# Fitting a helical minibinder to a cupin domain

The starting design is an 84-residue minibinder that lays two helices across the strands of its target, a cupin domain protein from Pseudomonadota.

Target sequence: MAAAFAVALTFILPVAHAHDAGEETVTPVMKQDIPQNAGDHVLLATVNYAPGQASKAHLHAGPIFAYVLEGHVTSQLGDGPLKTYGPGENWYEPPGTHHTVSRNASDTESAKLLVFAIVDGANPIKQPLPAQ

Starting binder sequence: SNNIDLSGMTEKQQKNLLAITLFGQIVFRDHIKEIDAQIAEAKKSGASKEEIEALKAEKKGTKKFLKILKIFAKATEEQLKKNQ

Predicted complex (target, then binder):
């Protein structure tokens, strides 16, 4: 039975569609060494989601504070609730928390986050989720 | 604090930094209170030494993060005053 051939065709179509929406743009605003903790730093960045854009699932080794500047962002931490946040709303991501969903809630309007990260100098700010 | 340079940021960005660092301070202060309650309950219920030490380590890490947020919030307030 040739069931594998049907799956391959379906996979090609979703990849082409995902390319059109794409991933977010991260723009650094400030990077500052932490005076009392050599090697650690603070990163402040904006994250821009064009309509329909989404982040891949990821985690952060250090704490993240997110604040919506514009538009609406849908976010899920771990197996927690899927929540949509609007301007002035915010959330906290504890160290090591899986950010399983982060996407623009709109197919027609852009969205922008302000992200404050405390980063251990040895760890990248964004890491792929570990294999299950 | 004097080696924190915020002059490359717009005033709107500085105000947003202040807001997010003040929010983070509330989060960490509440988390420390929660950890203290967990330590007290663990001691009362006879939890292992390892469990209690893990809670103490989490508290220490949370206090480190709170200190960082206070430093950046203070530096931001000082910068906003200089802008006036």
């Amino acid at each position: 039975m040739a069931a594998a051939f049907a799956v391959a065709l379906t996979f090609i179509l979703p990849v082409a569609h995902a390319h059109d929406a794409g991933e977010e743009t991260v723009t650094p605003v400030m990077k500052q060494d932490i005076p009392q903790n050599a090697g650690d730093h603070v990163l402040l960045a904006t994250v821009n989601y064009a309509p329909g854009q989404a982040s891949k699932a990821h985690l952060h080794a250090g704490p993240i504070f997110a604040y919506v500047l514009e538009g609406h962002v849908t976010s899920q931490l771990g197996d927690g609730p899927l929540k949509t946040y609007g301007p002035g709303e915010n959330w906290y991501e504890p160290p090591g928390t899986h950010h399983t969903v982060s996407r623009n809630a709109s197919d027609t309007e852009s969205a922008k986050l302000l992200v404050f990260a405390i980063v251990d100098g040895a760890n990248p700010i964004k890491q792929p989720l570990p294999a299950q | 604090s004097n080696n924190i340079d915020l002059s490359g940021m717009t005033e709107k960005q500085q105000k947003n930094l202040l807001a997010i660092t003040l929010f983070g301070q509330i989060v960490f202060r509440d988390h420390i209170k929660e950890i203290d309650a967990q330590i007290a309950e663990a001691k009362k219920s006879g939890a292992s030494k390892e469990e209690i030490e893990a809670l103490k380590a989490e508290k220490k890490g949370t206090k480190k993060f709170l200190k960082i947020l206070k430093i950046f919030a203070k530096a931001t307030e000082e910068q906003l005053k200089k802008n006036q």

The binder's first helix runs from target Val29 across Phe116 and Phe65 to Tyr92. Its second helix covers target Ile34, Val42 and Ile118, while its N-terminal loop makes a backbone hydrogen bond to target Gln32. All structures and binding outcomes here are computed predictions, not measurements.

Each variant is compared with the baseline, meaning the best design so far.

## 1. p.Phe23Ala and p.Phe65Thr

Binder Phe23, in the first helix, rests on target Phe65, Asn90 and Trp91. The binder's own Phe65, in the second, meets target Pro63, Pro95 and Ile118. With both rings removed, predicted binding is greatly improved, and this becomes the baseline.

Ala23 now touches target Tyr67, Thr65 keeps target Ile118, and binder Phe72 gains target Phe116. Less bulk may let the helices settle better, though neither edit can be credited alone.

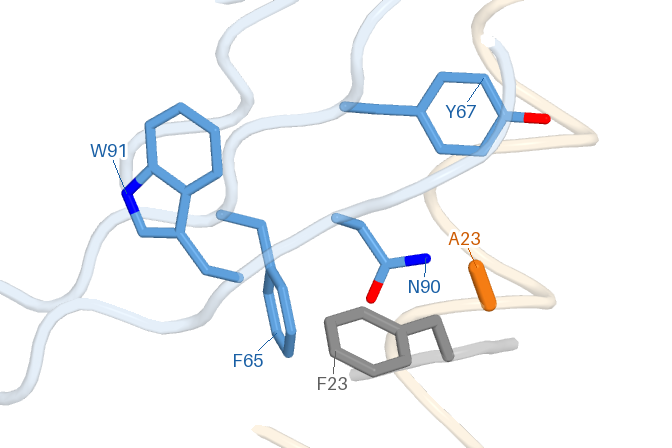
Binder p.Phe23Ala, old side chain gray and new orange, with target Phe65, Tyr67, Asn90 and Trp91 in blue. Throughout, dashed lines are the polar contacts of just the one model drawn; a bond that most other predictions lack is treated as absent in the text.

## 2. p.Ile20Glu and p.Phe72Gln

Binder Ile20, in the first helix, sits among target Phe65, Tyr67, Leu114 and Phe116. Binder Phe72, in the second, covers target Met30, Gln32, Val42 and Phe116. The variant ranks far worse and is dropped.

No reliable bound arrangement emerges. Burying a charge and an amide against largely hydrophobic patches is probably costly, but their shares cannot be separated.

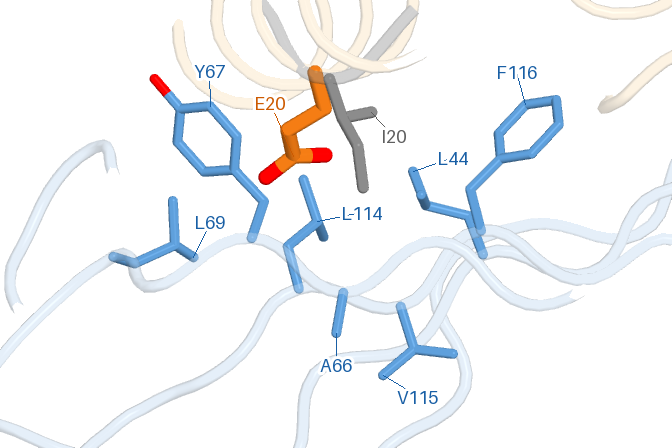
Binder p.Ile20Glu overlaid on the baseline, near target Tyr67, Leu114 and Phe116.

## 3. p.Ile20Phe

Here binder Ile20 changes alone, offering an aromatic ring to the same patch around target Tyr67 and Phe116. Computed binding goes down sharply, so isoleucine stays.

Again the binder cannot be placed with confidence. Hydrophobicity alone seems insufficient, and the rigid ring is probably too large for the space.

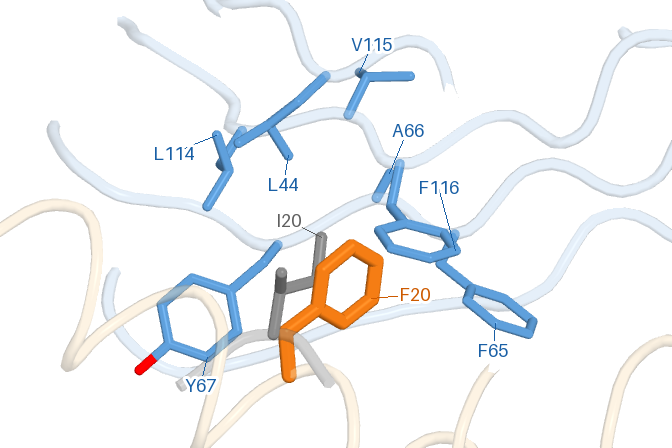
Binder p.Ile20Phe among target Phe65, Tyr67, Leu114 and Phe116.

## 4. p.Ile68Leu and p.Glu77Lys

In the binder's second helix, Ile68 lies against target Ile34 and Ile118, while Glu77 has no lasting partner. The modelled interface deteriorates markedly, and neither edit is kept.

Leu68 touches the same pair, Lys77 remains unengaged, and binder Leu17 loses target Met30. These small shifts hardly explain so large a drop; altered branching or the charge reversal could be responsible.

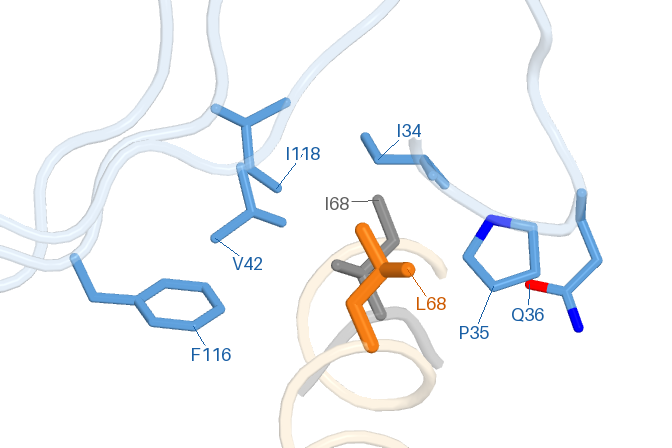
Binder p.Ile68Leu beside target Ile34, Val42 and Ile118.

## 5. p.Asn16Glu and p.Lys64Tyr

Binder Asn16, in the first helix, touches target Leu69, and binder Lys64, in the second, only grazes target Asn37 and Asp40. This pair ranks better, and both edits enter the baseline.

Glu16 keeps the same partner and Tyr64 hydrogen-bonds to target Asn37, although binder Leu17 loses target Met30. The gain might reflect replacing the lysine as much as forming that bond, and this variant isolates neither edit.

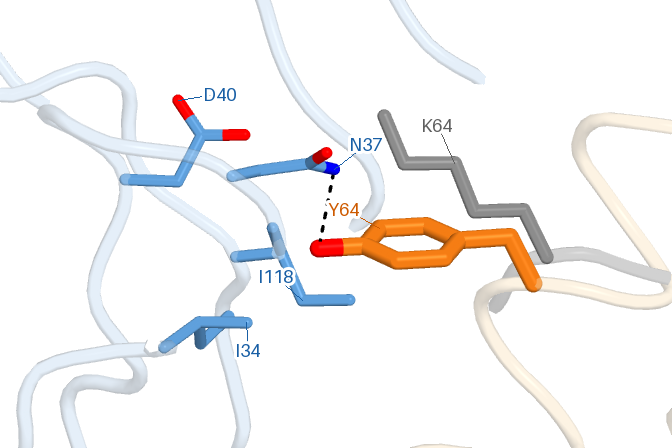
Binder p.Lys64Tyr with target Ile34, Asn37, Asp40 and Ile118.

## 6. p.Phe28Val

Binder Phe28, further along the first helix, leans on target Phe65 and Tyr92. With valine there, computed binding goes up, and the edit is carried forward.

Val28 keeps both partners. Binder Ile20 gains target Ala66, binder Val27 shifts to target Tyr92, and target Phe65 trades binder Ala23 and Val27 for Thr65. A smaller aliphatic side chain probably lets the helices seat more comfortably against the target's rings.

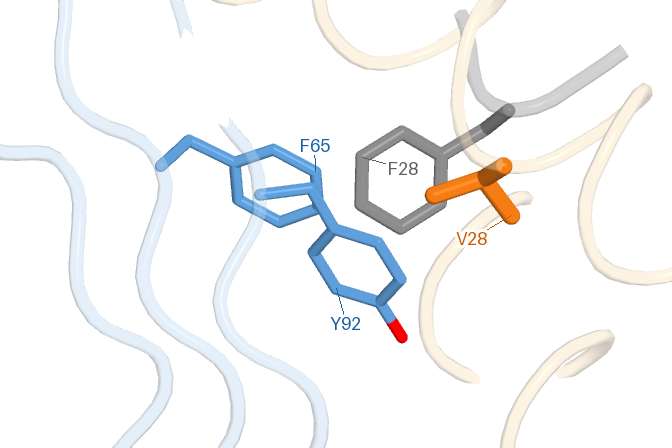
Binder p.Phe28Val against target Phe65 and Tyr92.

## 7. p.Asn3Asp

Asn3, in the binder's N-terminal loop, rests on target Pro35. Predicted binding is essentially unchanged by aspartate, and the baseline stands.

Asp3 leaves the proline and just brushes target Gln32, suggesting that the original contact contributes little.

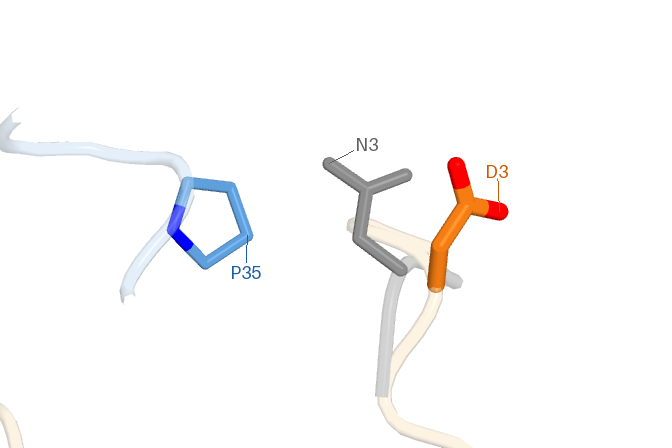
Binder p.Asn3Asp near target Pro35.

## 8. p.Asp5Thr and p.Ile20Met

Binder Asp5 makes the loop's backbone hydrogen bond to target Gln32. Binder Ile20 now spans two target strands, Phe65 to Tyr67 and Leu114 to Phe116. The variant ranks worse and is set aside.

Both new residues retain those contacts, while binder Met9 gains target Leu44 and binder Gln13 loses target Val29. Flexible methionine may fill the site less snugly than isoleucine, though the loop edit could also contribute.

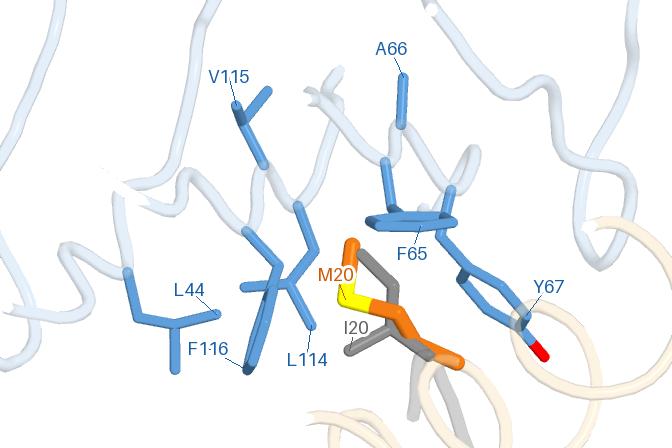
Binder p.Ile20Met amid target Phe65, Tyr67, Leu114 and Phe116.

## 9. p.Gln13Glu and p.Tyr64Gln

Binder Gln13, early in the first helix, touches target Val29, and binder Tyr64 now hydrogen-bonds to target Asn37 and Asp40. The ranking hardly moves, so the baseline is retained.

Glu13 still reaches the valine, but Gln64 only skims target Asn37. The tyrosine's hydrogen bonds therefore look dispensable, unless the two edits offset each other.

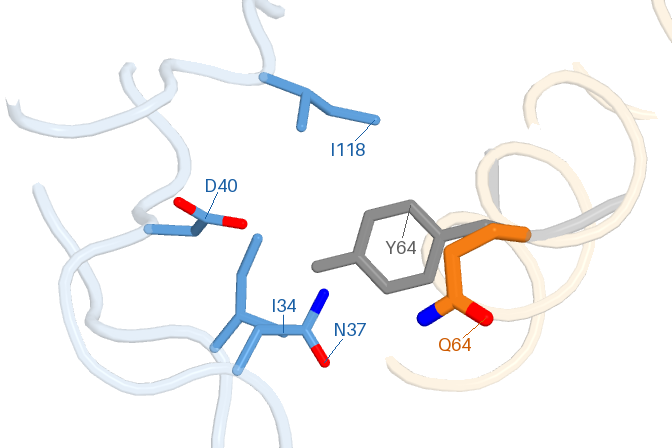
Binder p.Tyr64Gln near target Asn37 and Asp40.

## 10. p.Gln13Glu and p.Lys67Arg

The same edit beside target Val29 is paired with one at binder Lys67, a second-helix residue in faint contact with target Gln36. Computed binding holds about level, and neither is adopted.

Glu13 keeps its contact and Arg67 finds no steady partner. Both positions seem peripheral enough to accept similar side chains.

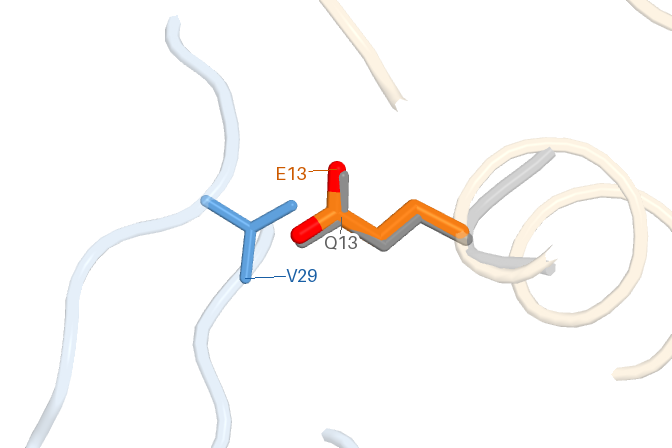
Binder p.Gln13Glu beside target Val29.

## 11. p.Glu16Ala and p.Ile20Leu

Binder Glu16 lies on target Leu69, one helical turn from where binder Ile20 bridges the two strands. This variant ranks about the same, leaving the baseline in place.

Ala16 touches target Tyr67, and Leu20 exchanges the target's Leu114 to Phe116 stretch for Asn90. The loop's hydrogen bond to target Gln32 disappears, while binder Lys12 gains a salt bridge to target Glu70. Gains and losses across the interface may roughly cancel.

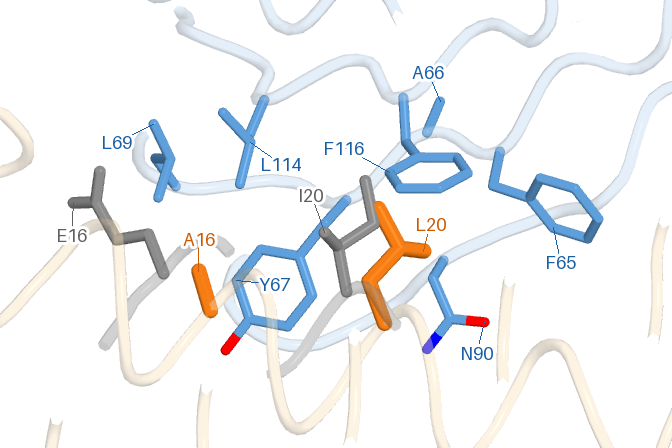
Binder p.Glu16Ala and p.Ile20Leu with target Tyr67, Leu69, Asn90 and Phe116.

## 12. p.Leu6Ile

Leu6, in the binder's loop, makes only glancing contact with target Met30. The modelled interface is no better or worse with its isomer, and leucine stays.

Ile6 touches the methionine just as lightly, so branching probably matters little here.

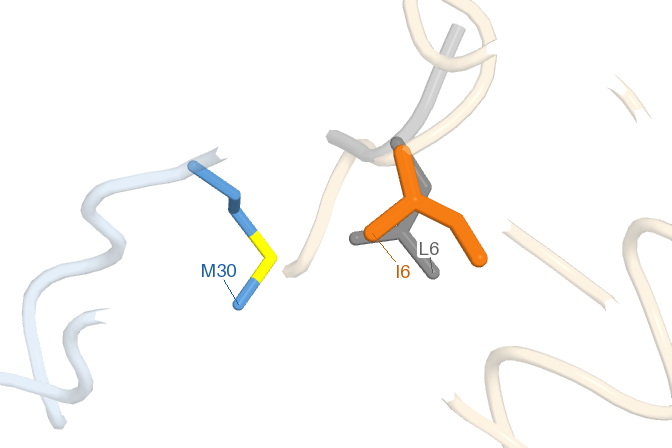
Binder p.Leu6Ile next to target Met30.

## 13. p.Val28Leu

Binder Val28, against target Phe65 and Tyr92, grows by one carbon. Predicted binding is effectively unchanged, and the baseline keeps valine.

Leu28 contacts both rings, while binder Tyr64 loses its hydrogen bond to target Asp40. The site apparently accommodates either aliphatic residue more readily than phenylalanine.

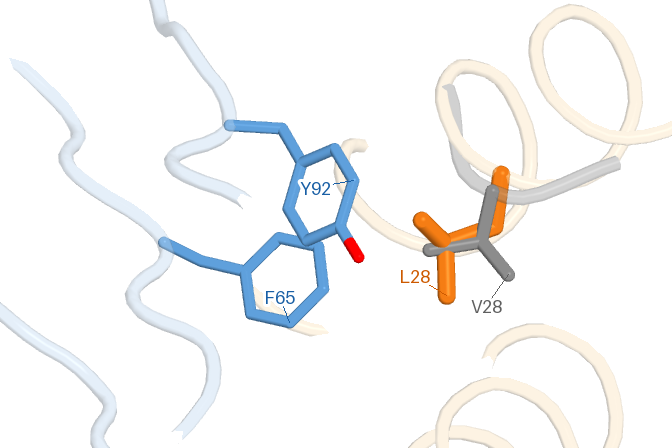
Binder p.Val28Leu facing target Phe65 and Tyr92.

## 14. p.Glu16Asn

Binder Glu16, on target Leu69, returns to its starting identity. The variant ranks alongside the baseline and does not replace it.

Asn16 makes the same contact, so the negative charge appears unnecessary. This points to replacement of binder Lys64 as the likelier source of the gain in variant 5.

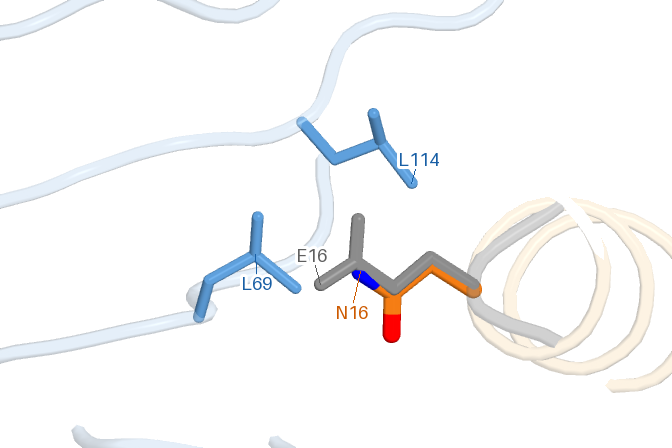
Binder p.Glu16Asn with target Leu69 and Leu114.

## 15. p.Glu16Arg

Binder Glu16 next gives way to a longer, positive side chain beside target Leu69. Predicted binding is reduced, and glutamate remains.

Arg16 still touches that leucine, and binder His31 gains a hydrogen bond to target Tyr92 and contact with target Pro94. These contacts do not explain the decline; arginine's size or charge may suit this spot poorly.

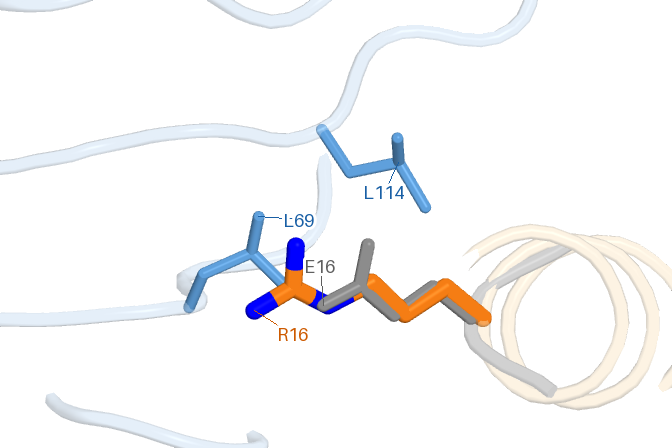
Binder p.Glu16Arg near target Leu69 and Leu114.

## 16. p.Ile4Asn and p.Ile71His

Binder Ile4, in the loop, lies against target Gln32, while binder Ile71, in the second helix, scarcely reaches target Gln36. The modelled interface deteriorates, and both edits are discarded.

Asn4 makes a backbone hydrogen bond to target Gln32, His71 has no stable contact, and binder His31 again engages target Tyr92 and Pro94. Losing nonpolar surface at either position may outweigh those additions.

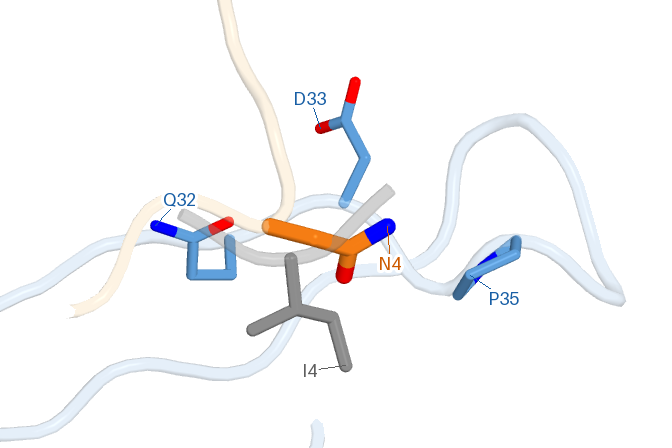
Binder p.Ile4Asn alongside target Gln32, Asp33 and Pro35.

## 17. p.Gln13Gly and p.Ile71Leu

Binder Gln13 gives up the side chain that meets target Val29, and binder Ile71, near target Gln36, changes its branching. Computed binding stays about the same, so neither edit is kept.

Gly13 has no persistent contact, while Leu71 rests on target Pro35. Either the valine contact is minor or the new packing compensates.

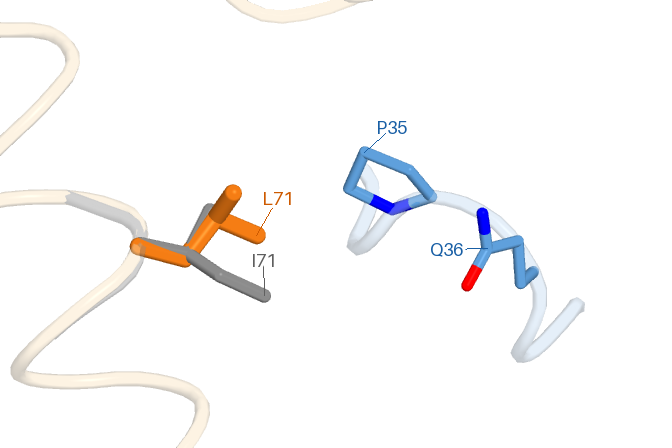
Binder p.Ile71Leu beside target Pro35 and Gln36.

## The best design and what the target wants

Variant 6 is the overall best and ranks far better than the start. It carries p.Asn16Glu, p.Phe23Ala, p.Phe28Val, p.Lys64Tyr and p.Phe65Thr, and its interface is confidently predicted.

Final binder sequence: SNNIDLSGMTEKQQKELLAITLAGQIVVRDHIKEIDAQIAEAKKSGASKEEIEALKAEKKGTKYTLKILKIFAKATEEQLKKNQ

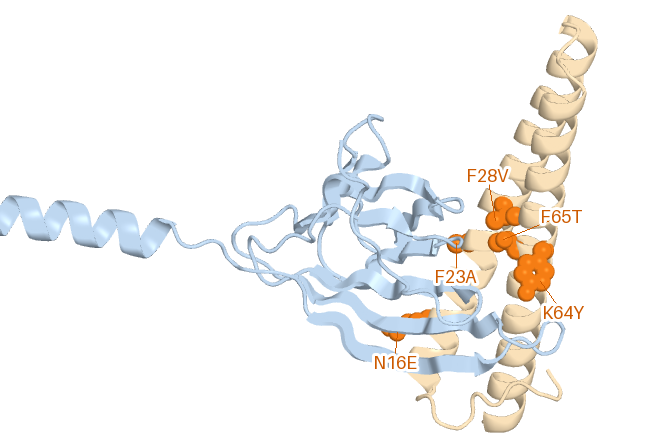
The final complex, target pale blue and binder pale orange, with side chains that differ from the start as orange spheres.

The predictions favor compact hydrophobic side chains against the target's aromatic strand surface. Binder Ile20 is central, meeting target Phe65, Tyr67, Leu114 and Phe116. Leucine is tolerated there in one pairing, but phenylalanine ranks far worse, and paired edits introducing methionine or glutamate also lose ground. Binder position 28 favors valine or leucine over phenylalanine, and Ala23 with Thr65 is much preferred to two rings.

In the second helix, the predictions support keeping binder Ile68 on target Ile34 and Ile118, and binder Phe72 over target Met30, Val42 and Phe116, although both are tested only in paired edits.

Binder positions 3, 6, 13 and 67 tolerate the substitutions tried, and position 64 accepts neutral, polar tyrosine or glutamine. The predictions disfavor arginine at binder position 16 and making positions 4 and 71 polar together. Above all, they favor a well-fitted nonpolar core without excess aromatic bulk.